Client: The target is a blue (type 1) copper domain-containing protein from Chloroflexota, possibly just one domain of it.

Target sequence: MNTHKFFGGIALAAALALSACGGGGGNEGGTTGGTTGGTTGGAASGAAAGGAAITVNADPTGQLKFAETTLTGAANQALSVTFNNPAALAHNWVLVQPGQDQAVAEAAMAKGGDPTGISGVIAGGKPITSSNETVQVPATPAGTYPYICTVPGHYQAGMKGTMTIQ

Starting binder: DSSSDDEYEKEFKELAEAFEIYIDNFKNGGDAKKMEKAAKKFSKLLKKLVKNEKWKKKFIAFSKKNDAKLFS

Co-folded model of the target and the binder:
Amino acid sequence: MNTHKFFGGIALAAALALSACGGGGGNEGGTTGGTTGGTTGGAASGAAAGGAAITVNADPTGQLKFAETTLTGAANQALSVTFNNPAALAHNWVLVQPGQDQAVAEAAMAKGGDPTGISGVIAGGKPITSSNETVQVPATPAGTYPYICTVPGHYQAGMKGTMTIQ
Amino acid sequence: DSSSDDEYEKEFKELAEAFEIYIDNFKNGGDAKKMEKAAKKFSKLLKKLVKNEKWKKKFIAFSKKNDAKLFS
């Protein structure tokens, strides 16, 4: 884990909320309850407390697409997105900064479709088959954000959608 | 179909070849520059191919058979 604490504790959130202690390689002092200091930026503090459960599905008929073309999530709070992939084809769900979908898809190809660590990725996991994964989306400002599959070729084939955060 | 269909068929064969080079260098610890060059060629050809519905469907069939090579 990178000990280089991301500014991602969000300057606006004042990094640490109420009185719960941040921990681990990111925020030290393990988080139980995740609400210390109210606005404390513990890794999971916003996600567990404020996130609506959101579901997104890969196409169940084996097309290279998401079943949903649009999603909605609440602004400035962490979200929990469960991506379901019933198919044997590998897929993932990767939320990216506006205008970065093509660049992220291309950069991920050099990593076999793994989106982790790529500039422009807000959240997303490695590709999965016949399974599901839950993606923790950090508190994100209101806006319209692309989401894509980063398995090589799937984005180019049209596997993308739009998340409205508002 | 048309003479553009013959071009698409040629490019699809090039796409499949580029994918095999990409996979070989990614999975088997090959040359990173060869892998990246093949990935770029694959992406470029695919962007053109998916503008045609017939060839997009052929790519979907290709993907169903070949993506497992990345993740198996």

Consultant: Every structure and binding effect here is predicted by computation, not measured.

Client: After mutating the binder's serine 43 to leucine, does binding go down?

Consultant: No, it is predicted to go up. In the binder's second helix, Ser43 hydrogen-bonds to the target's Gln156. Leucine gives up that bond but rests against both Gln156 and Met109, and the added nonpolar contact probably outweighs the loss. This becomes the best design so far, the base for further mutations.

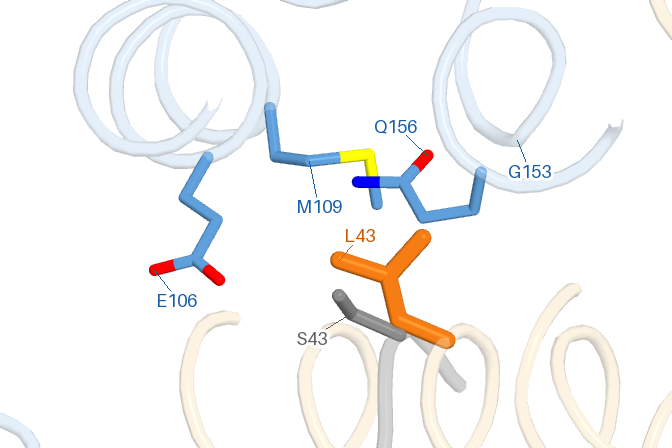
Serine 43 to leucine, with the old side chain gray, the new one orange and target residues Glu106, Met109, Gly153 and Gln156 blue. Here and below, any dashes link polar atoms that lie close in one sampled model; the text follows the consensus of the predictions, so the two can differ.

Client: How is binding affected by phenylalanine 59 to glutamine?

Consultant: Negatively, in the prediction. Phe59, in the binder's third helix, lies against the target's Leu64, which glutamine only grazes. The binder's Ser63 also loses its hydrogen bond to target His154. A polar amide seems a poor substitute for a ring on this hydrophobic spot, and Phe59 stays.

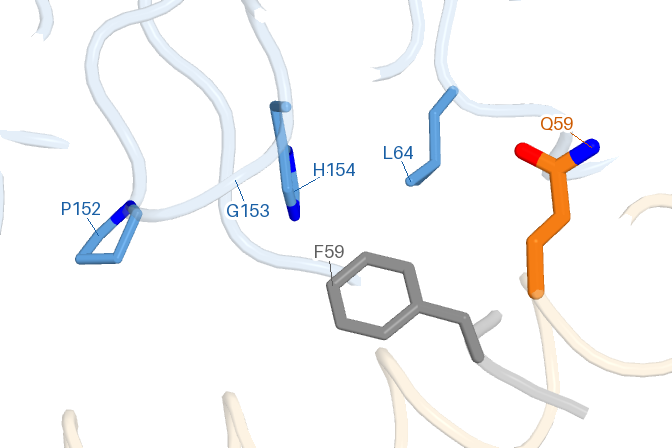
Phenylalanine 59 to glutamine, with target Leu64, Pro152, Gly153 and His154.

Client: What is your best estimate for leucine 70 to glutamate?

Consultant: It weakens binding greatly, by this estimate. Leu70, late in the third helix, covers the target's Pro152. Glutamate finds no lasting contact, the binder shifts on the target, and Ser63's bond to target His154 disappears. A charged group is probably unwelcome against proline's nonpolar ring, so Leu70 remains.

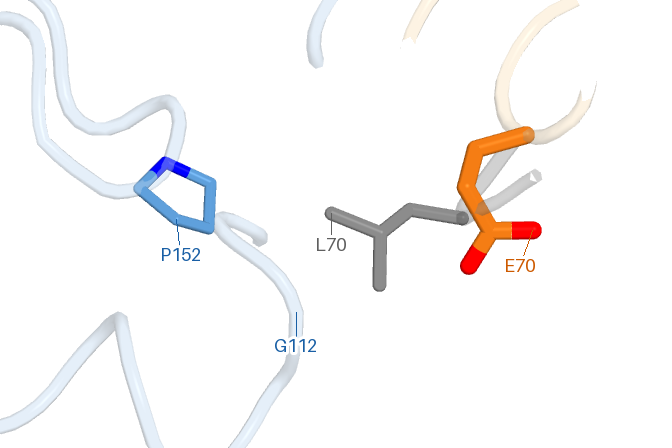
Leucine 70 to glutamate, with target Gly112 and Pro152.

Client: Would lysine 40 to tyrosine, together with phenylalanine 71 to histidine, tighten or loosen the grip?

Consultant: Loosen it sharply, as modelled. Position 40, in the second helix, has no stable target contact with either residue. Phe71, near the binder's end, spans the target's Ala90, Pro127 and Val151, whereas histidine reaches only Ala90. The bond from Ser63 to target His154 goes too. The smaller, more polar ring is the likelier cause, though the pairing leaves that unproven. Neither mutation is kept.

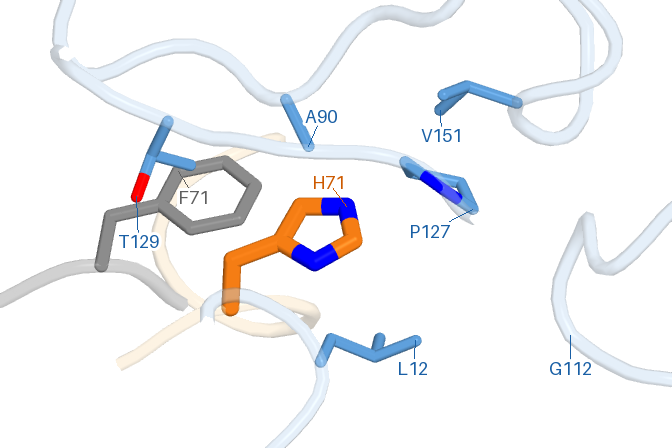
Phenylalanine 71 to histidine, with target residues including Ala90, Pro127 and Val151.

Client: Is phenylalanine 26 to lysine expected to enhance or reduce affinity?

Consultant: It is expected to reduce it substantially. From the first helix, Phe26 lies over the target's Ala110, Lys111 and Gly112. Lysine still touches the last two, but presumably a flexible chain covers them less well than a flat ring, and it brings positive charge near Lys111. The variant is dropped.

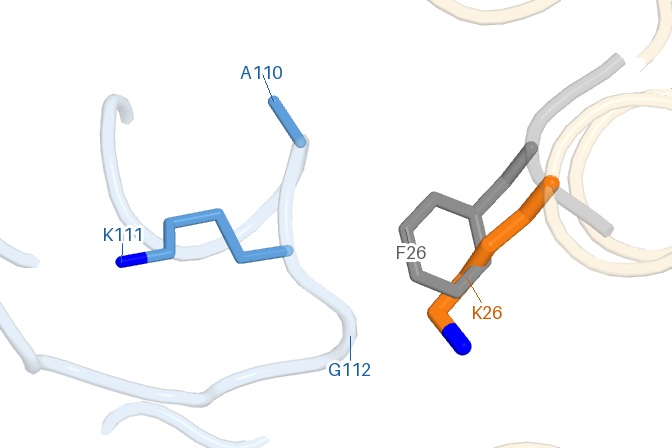
Phenylalanine 26 to lysine, with target Ala110, Lys111 and Gly112.

Client: Characterise the binding outcome of phenylalanine 42 to methionine.

Consultant: Impaired binding is predicted. Phe42, in the second helix, bridges the target's Met109, Pro152 and Gly153, while methionine holds only Met109. Other contacts rearrange, and again Ser63 lets go of target His154. Hydrophobicity alone appears insufficient where a ring's breadth is needed, so Phe42 stays.

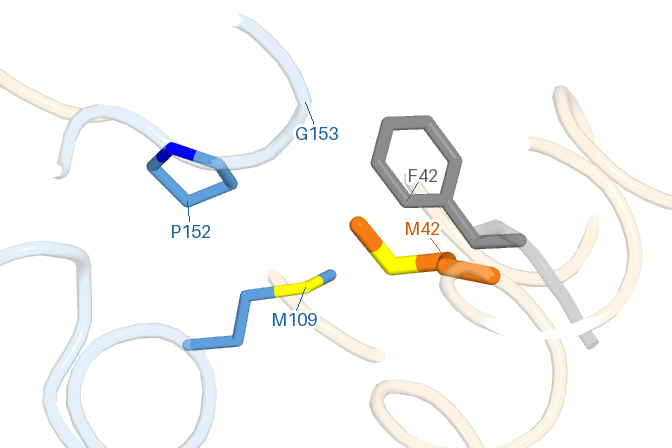
Phenylalanine 42 to methionine, with target Met109, Pro152 and Gly153.

Client: After tyrosine 22 to valine and lysine 40 to glutamine, does binding go down?

Consultant: Yes, predicted binding falls steeply. Tyr22, in the first helix, hydrogen-bonds to the backbone of the target's Met109 and presses against Met109 and Pro152. The short valine scarcely reaches Met109. Position 40 has no steady contact before or after, so losing tyrosine probably does the damage, although it isn't tested alone. Both mutations are discarded.

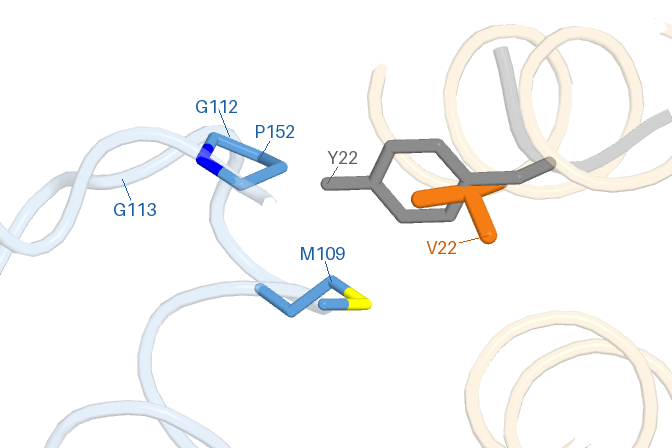
Tyrosine 22 to valine, with target Met109, Gly112, Gly113 and Pro152.

Client: How is binding affected by phenylalanine 26 to tyrosine plus phenylalanine 71 to tyrosine?

Consultant: Positively, according to the prediction. Tyr26 loses the target's Ala110 but stays on Lys111 and Gly112, adding a hydrogen bond to the Lys111 backbone. Tyr71 retains target Ala90, Pro127 and Val151, and now touches Gly112 and bonds to its backbone. Each keeps its ring while gaining a hydroxyl, which seems to suit this loop's available backbone, though neither can be credited separately. With both added to Leu43, this is the best design so far.

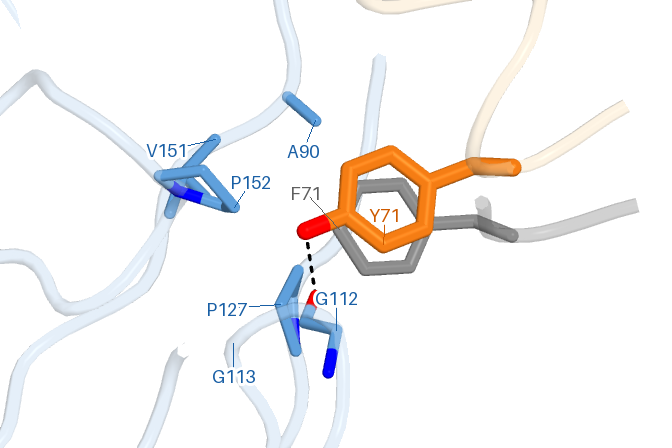
Phenylalanine 71 to tyrosine, with target residues including Ala90, Gly112, Pro127 and Val151.

Client: Do you estimate that alanine 32 to proline, with lysine 47 to glycine, strengthens, weakens or preserves binding?

Consultant: Roughly preserves it, by this estimate. Both sit in the second helix, where position 32 has no settled target contact either way. Glycine removes Lys47's salt bridge to the target's Glu106 and its contact with Gln156. That bridge may be worth little, as is common when water competes for the charges. Neither mutation carries forward.

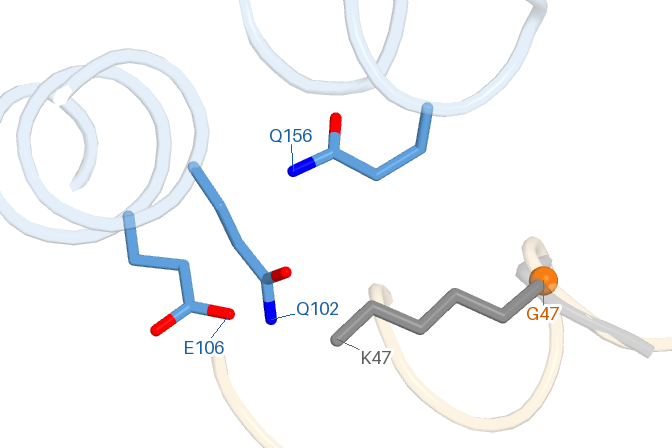
Lysine 47 to glycine, with target Gln102, Glu106 and Gln156.

Client: Would lysine 56 to valine tighten or loosen the grip?

Consultant: Loosen it, the prediction says. Lys56, in the third helix, hydrogen-bonds to the backbone of the target's Ala157. Valine is short, has no side-chain donor and makes no persistent contact. The lost bond is a plausible cause, and Lys56 stays.

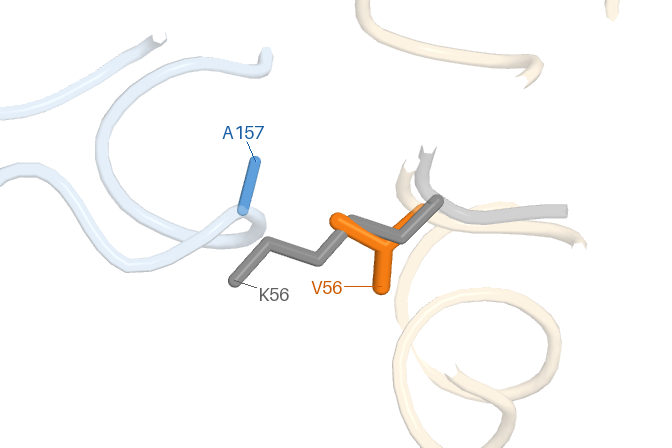
Lysine 56 to valine, with target Ala157.

Client: Is alanine 39 to glycine expected to enhance or reduce affinity?

Consultant: It is expected to do neither. Ala39, in the second helix, sets its methyl group against the target's Met109, which glycine hardly meets. A few contacts elsewhere also lapse. The methyl may matter little because larger binder side chains already surround Met109. With no gain, Ala39 remains.

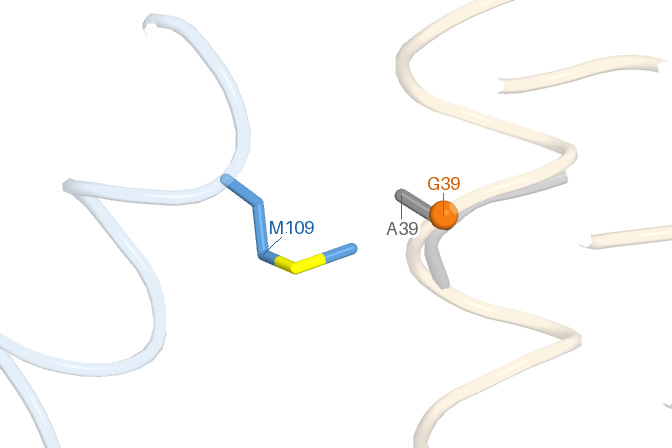
Alanine 39 to glycine, with target Met109.

Client: Characterise the outcome of aspartate 67 to glutamine.

Consultant: Essentially unchanged binding, as computed. Asp67, in the third helix, touches the target's Leu89 and hydrogen-bonds to His154. Glutamine keeps Leu89 but bonds instead to the backbone of target Ala88 and Ala90. One polar attachment apparently substitutes for another, and the mutation isn't adopted.

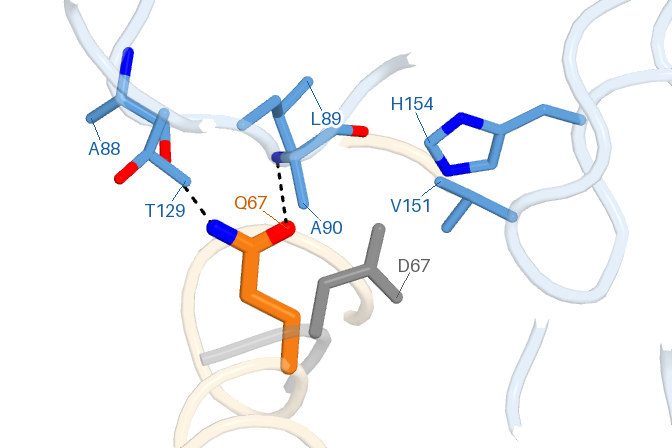
Aspartate 67 to glutamine, with target residues including Ala88, Leu89, Ala90 and His154.

Client: After serine 63 to aspartate, does binding go down?

Consultant: No, the prediction has it rising. In the best design so far, the third helix's Ser63 only brushes the target's Leu64, Leu89 and His154. Aspartate settles against Leu64 and His154 and hydrogen-bonds to the histidine. Its longer reach and carboxylate probably make it a better partner for that ring. Asp63 joins Leu43, Tyr26 and Tyr71, giving a new best design so far.

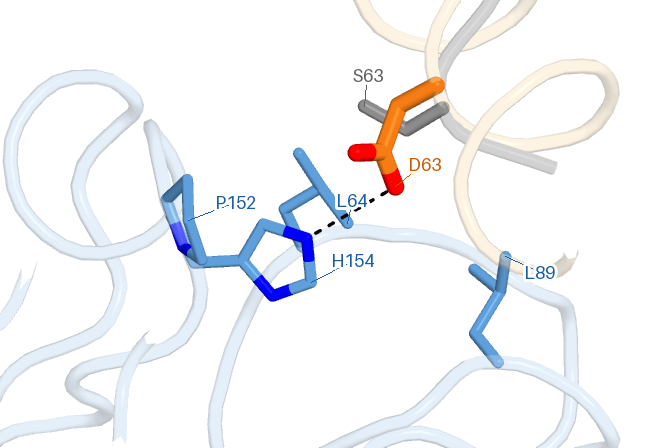
Serine 63 to aspartate, with target Leu64, Leu89, Pro152 and His154.

Client: On that design, how is binding affected by lysine 47 to glycine together with aspartate 67 to glutamine?

Consultant: It isn't, really, in the prediction. Glycine again forfeits the target's Glu106 and Gln156. With Asp63 present, Asp67 touches target Leu89 and Ala90 and bonds to the Ala90 backbone, and glutamine does the same. This supports the idea that the salt bridge is dispensable and position 67 needs no charge. Neither mutation is kept.

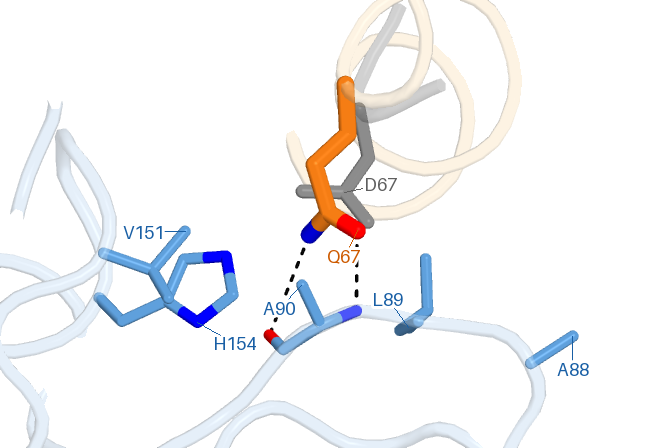
Aspartate 67 to glutamine, with target residues including Leu89, Ala90 and His154.

Client: What is your estimate for alanine 39 to glycine, now with Asp63 present?

Consultant: It preserves binding, by this estimate. Contact with the target's Met109 fades as before, this time with no losses elsewhere. The methyl again looks like a minor contributor, and the best design so far keeps Ala39.

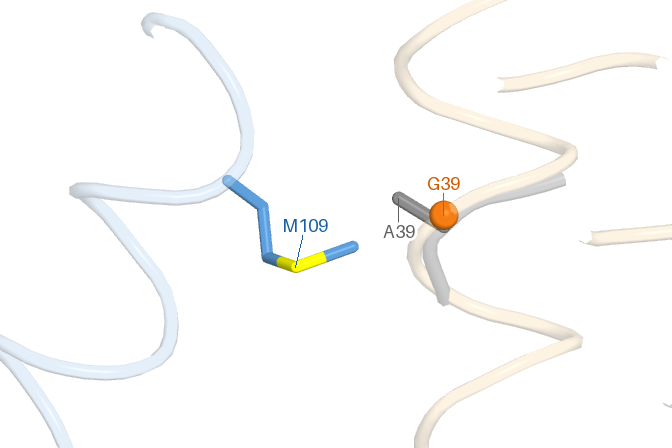
Alanine 39 to glycine, with target Met109.

Client: Would lysine 56 to leucine tighten or loosen the grip?

Consultant: Loosen it, as modelled. Leucine only skims the target's Ala157 and cannot replace the hydrogen bond to its backbone. The binder's nearby Phe59 also loses target Gly153 and Ala157. Leucine is longer than valine yet also falls short, suggesting that lysine's amino group matters here. Lys56 stays.

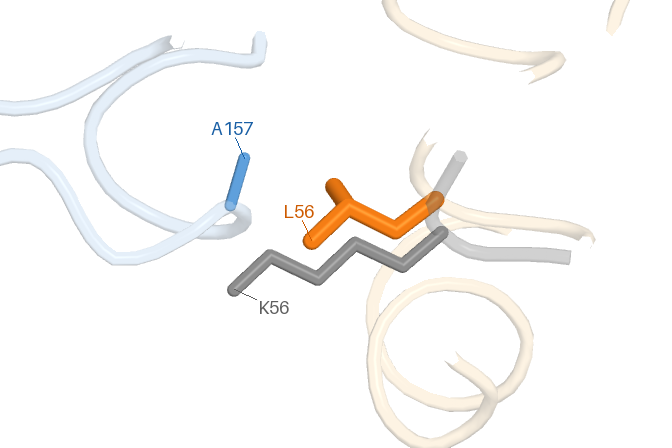
Lysine 56 to leucine, with target Ala157.

Client: Which design is best overall?

Consultant: The one combining phenylalanine 26 to tyrosine, serine 43 to leucine, serine 63 to aspartate and phenylalanine 71 to tyrosine. It is predicted to bind far better than the starting design, with a confidently modelled interface.

Final binder: DSSSDDEYEKEFKELAEAFEIYIDNYKNGGDAKKMEKAAKKFLKLLKKLVKNEKWKKKFIAFDKKNDAKLYS

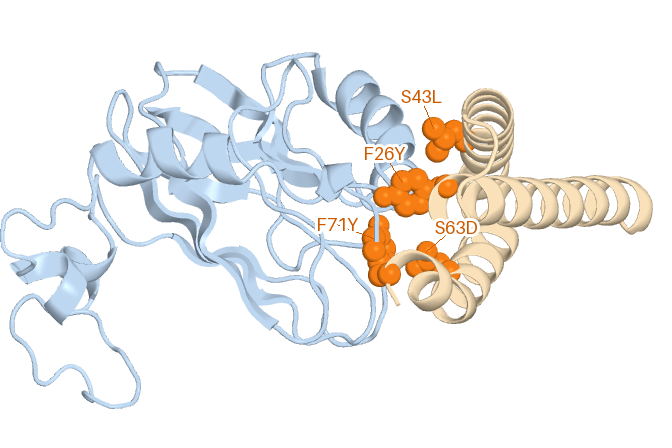
The final complex, with the target pale blue, the binder pale orange and the side chains that differ from the start as orange spheres.

Client: What does this target want from a binder?

Consultant: The predictions favor broad aromatic and nonpolar coverage. On the binder, that means Tyr22 and Phe42 across the target's Met109 and Pro152, Leu43 on Met109, Leu70 on Pro152, and Phe59 on Leu64. Binder positions 26 and 71 do well with six-membered aromatic rings, best as a pair of tyrosines bonding to the backbone of target Lys111 and Gly112.

They also favor two polar anchors on the binder: Asp63 for the target's His154 and Lys56 for the backbone of its Ala157. Binder positions 39, 47 and 67 look more forgiving, accepting glycine at the first two and glutamine at the third.

By these predictions, avoid lysine at 26, glutamate at 70, smaller or more flexible replacements for the interface rings, and nonpolar side chains in place of Lys56.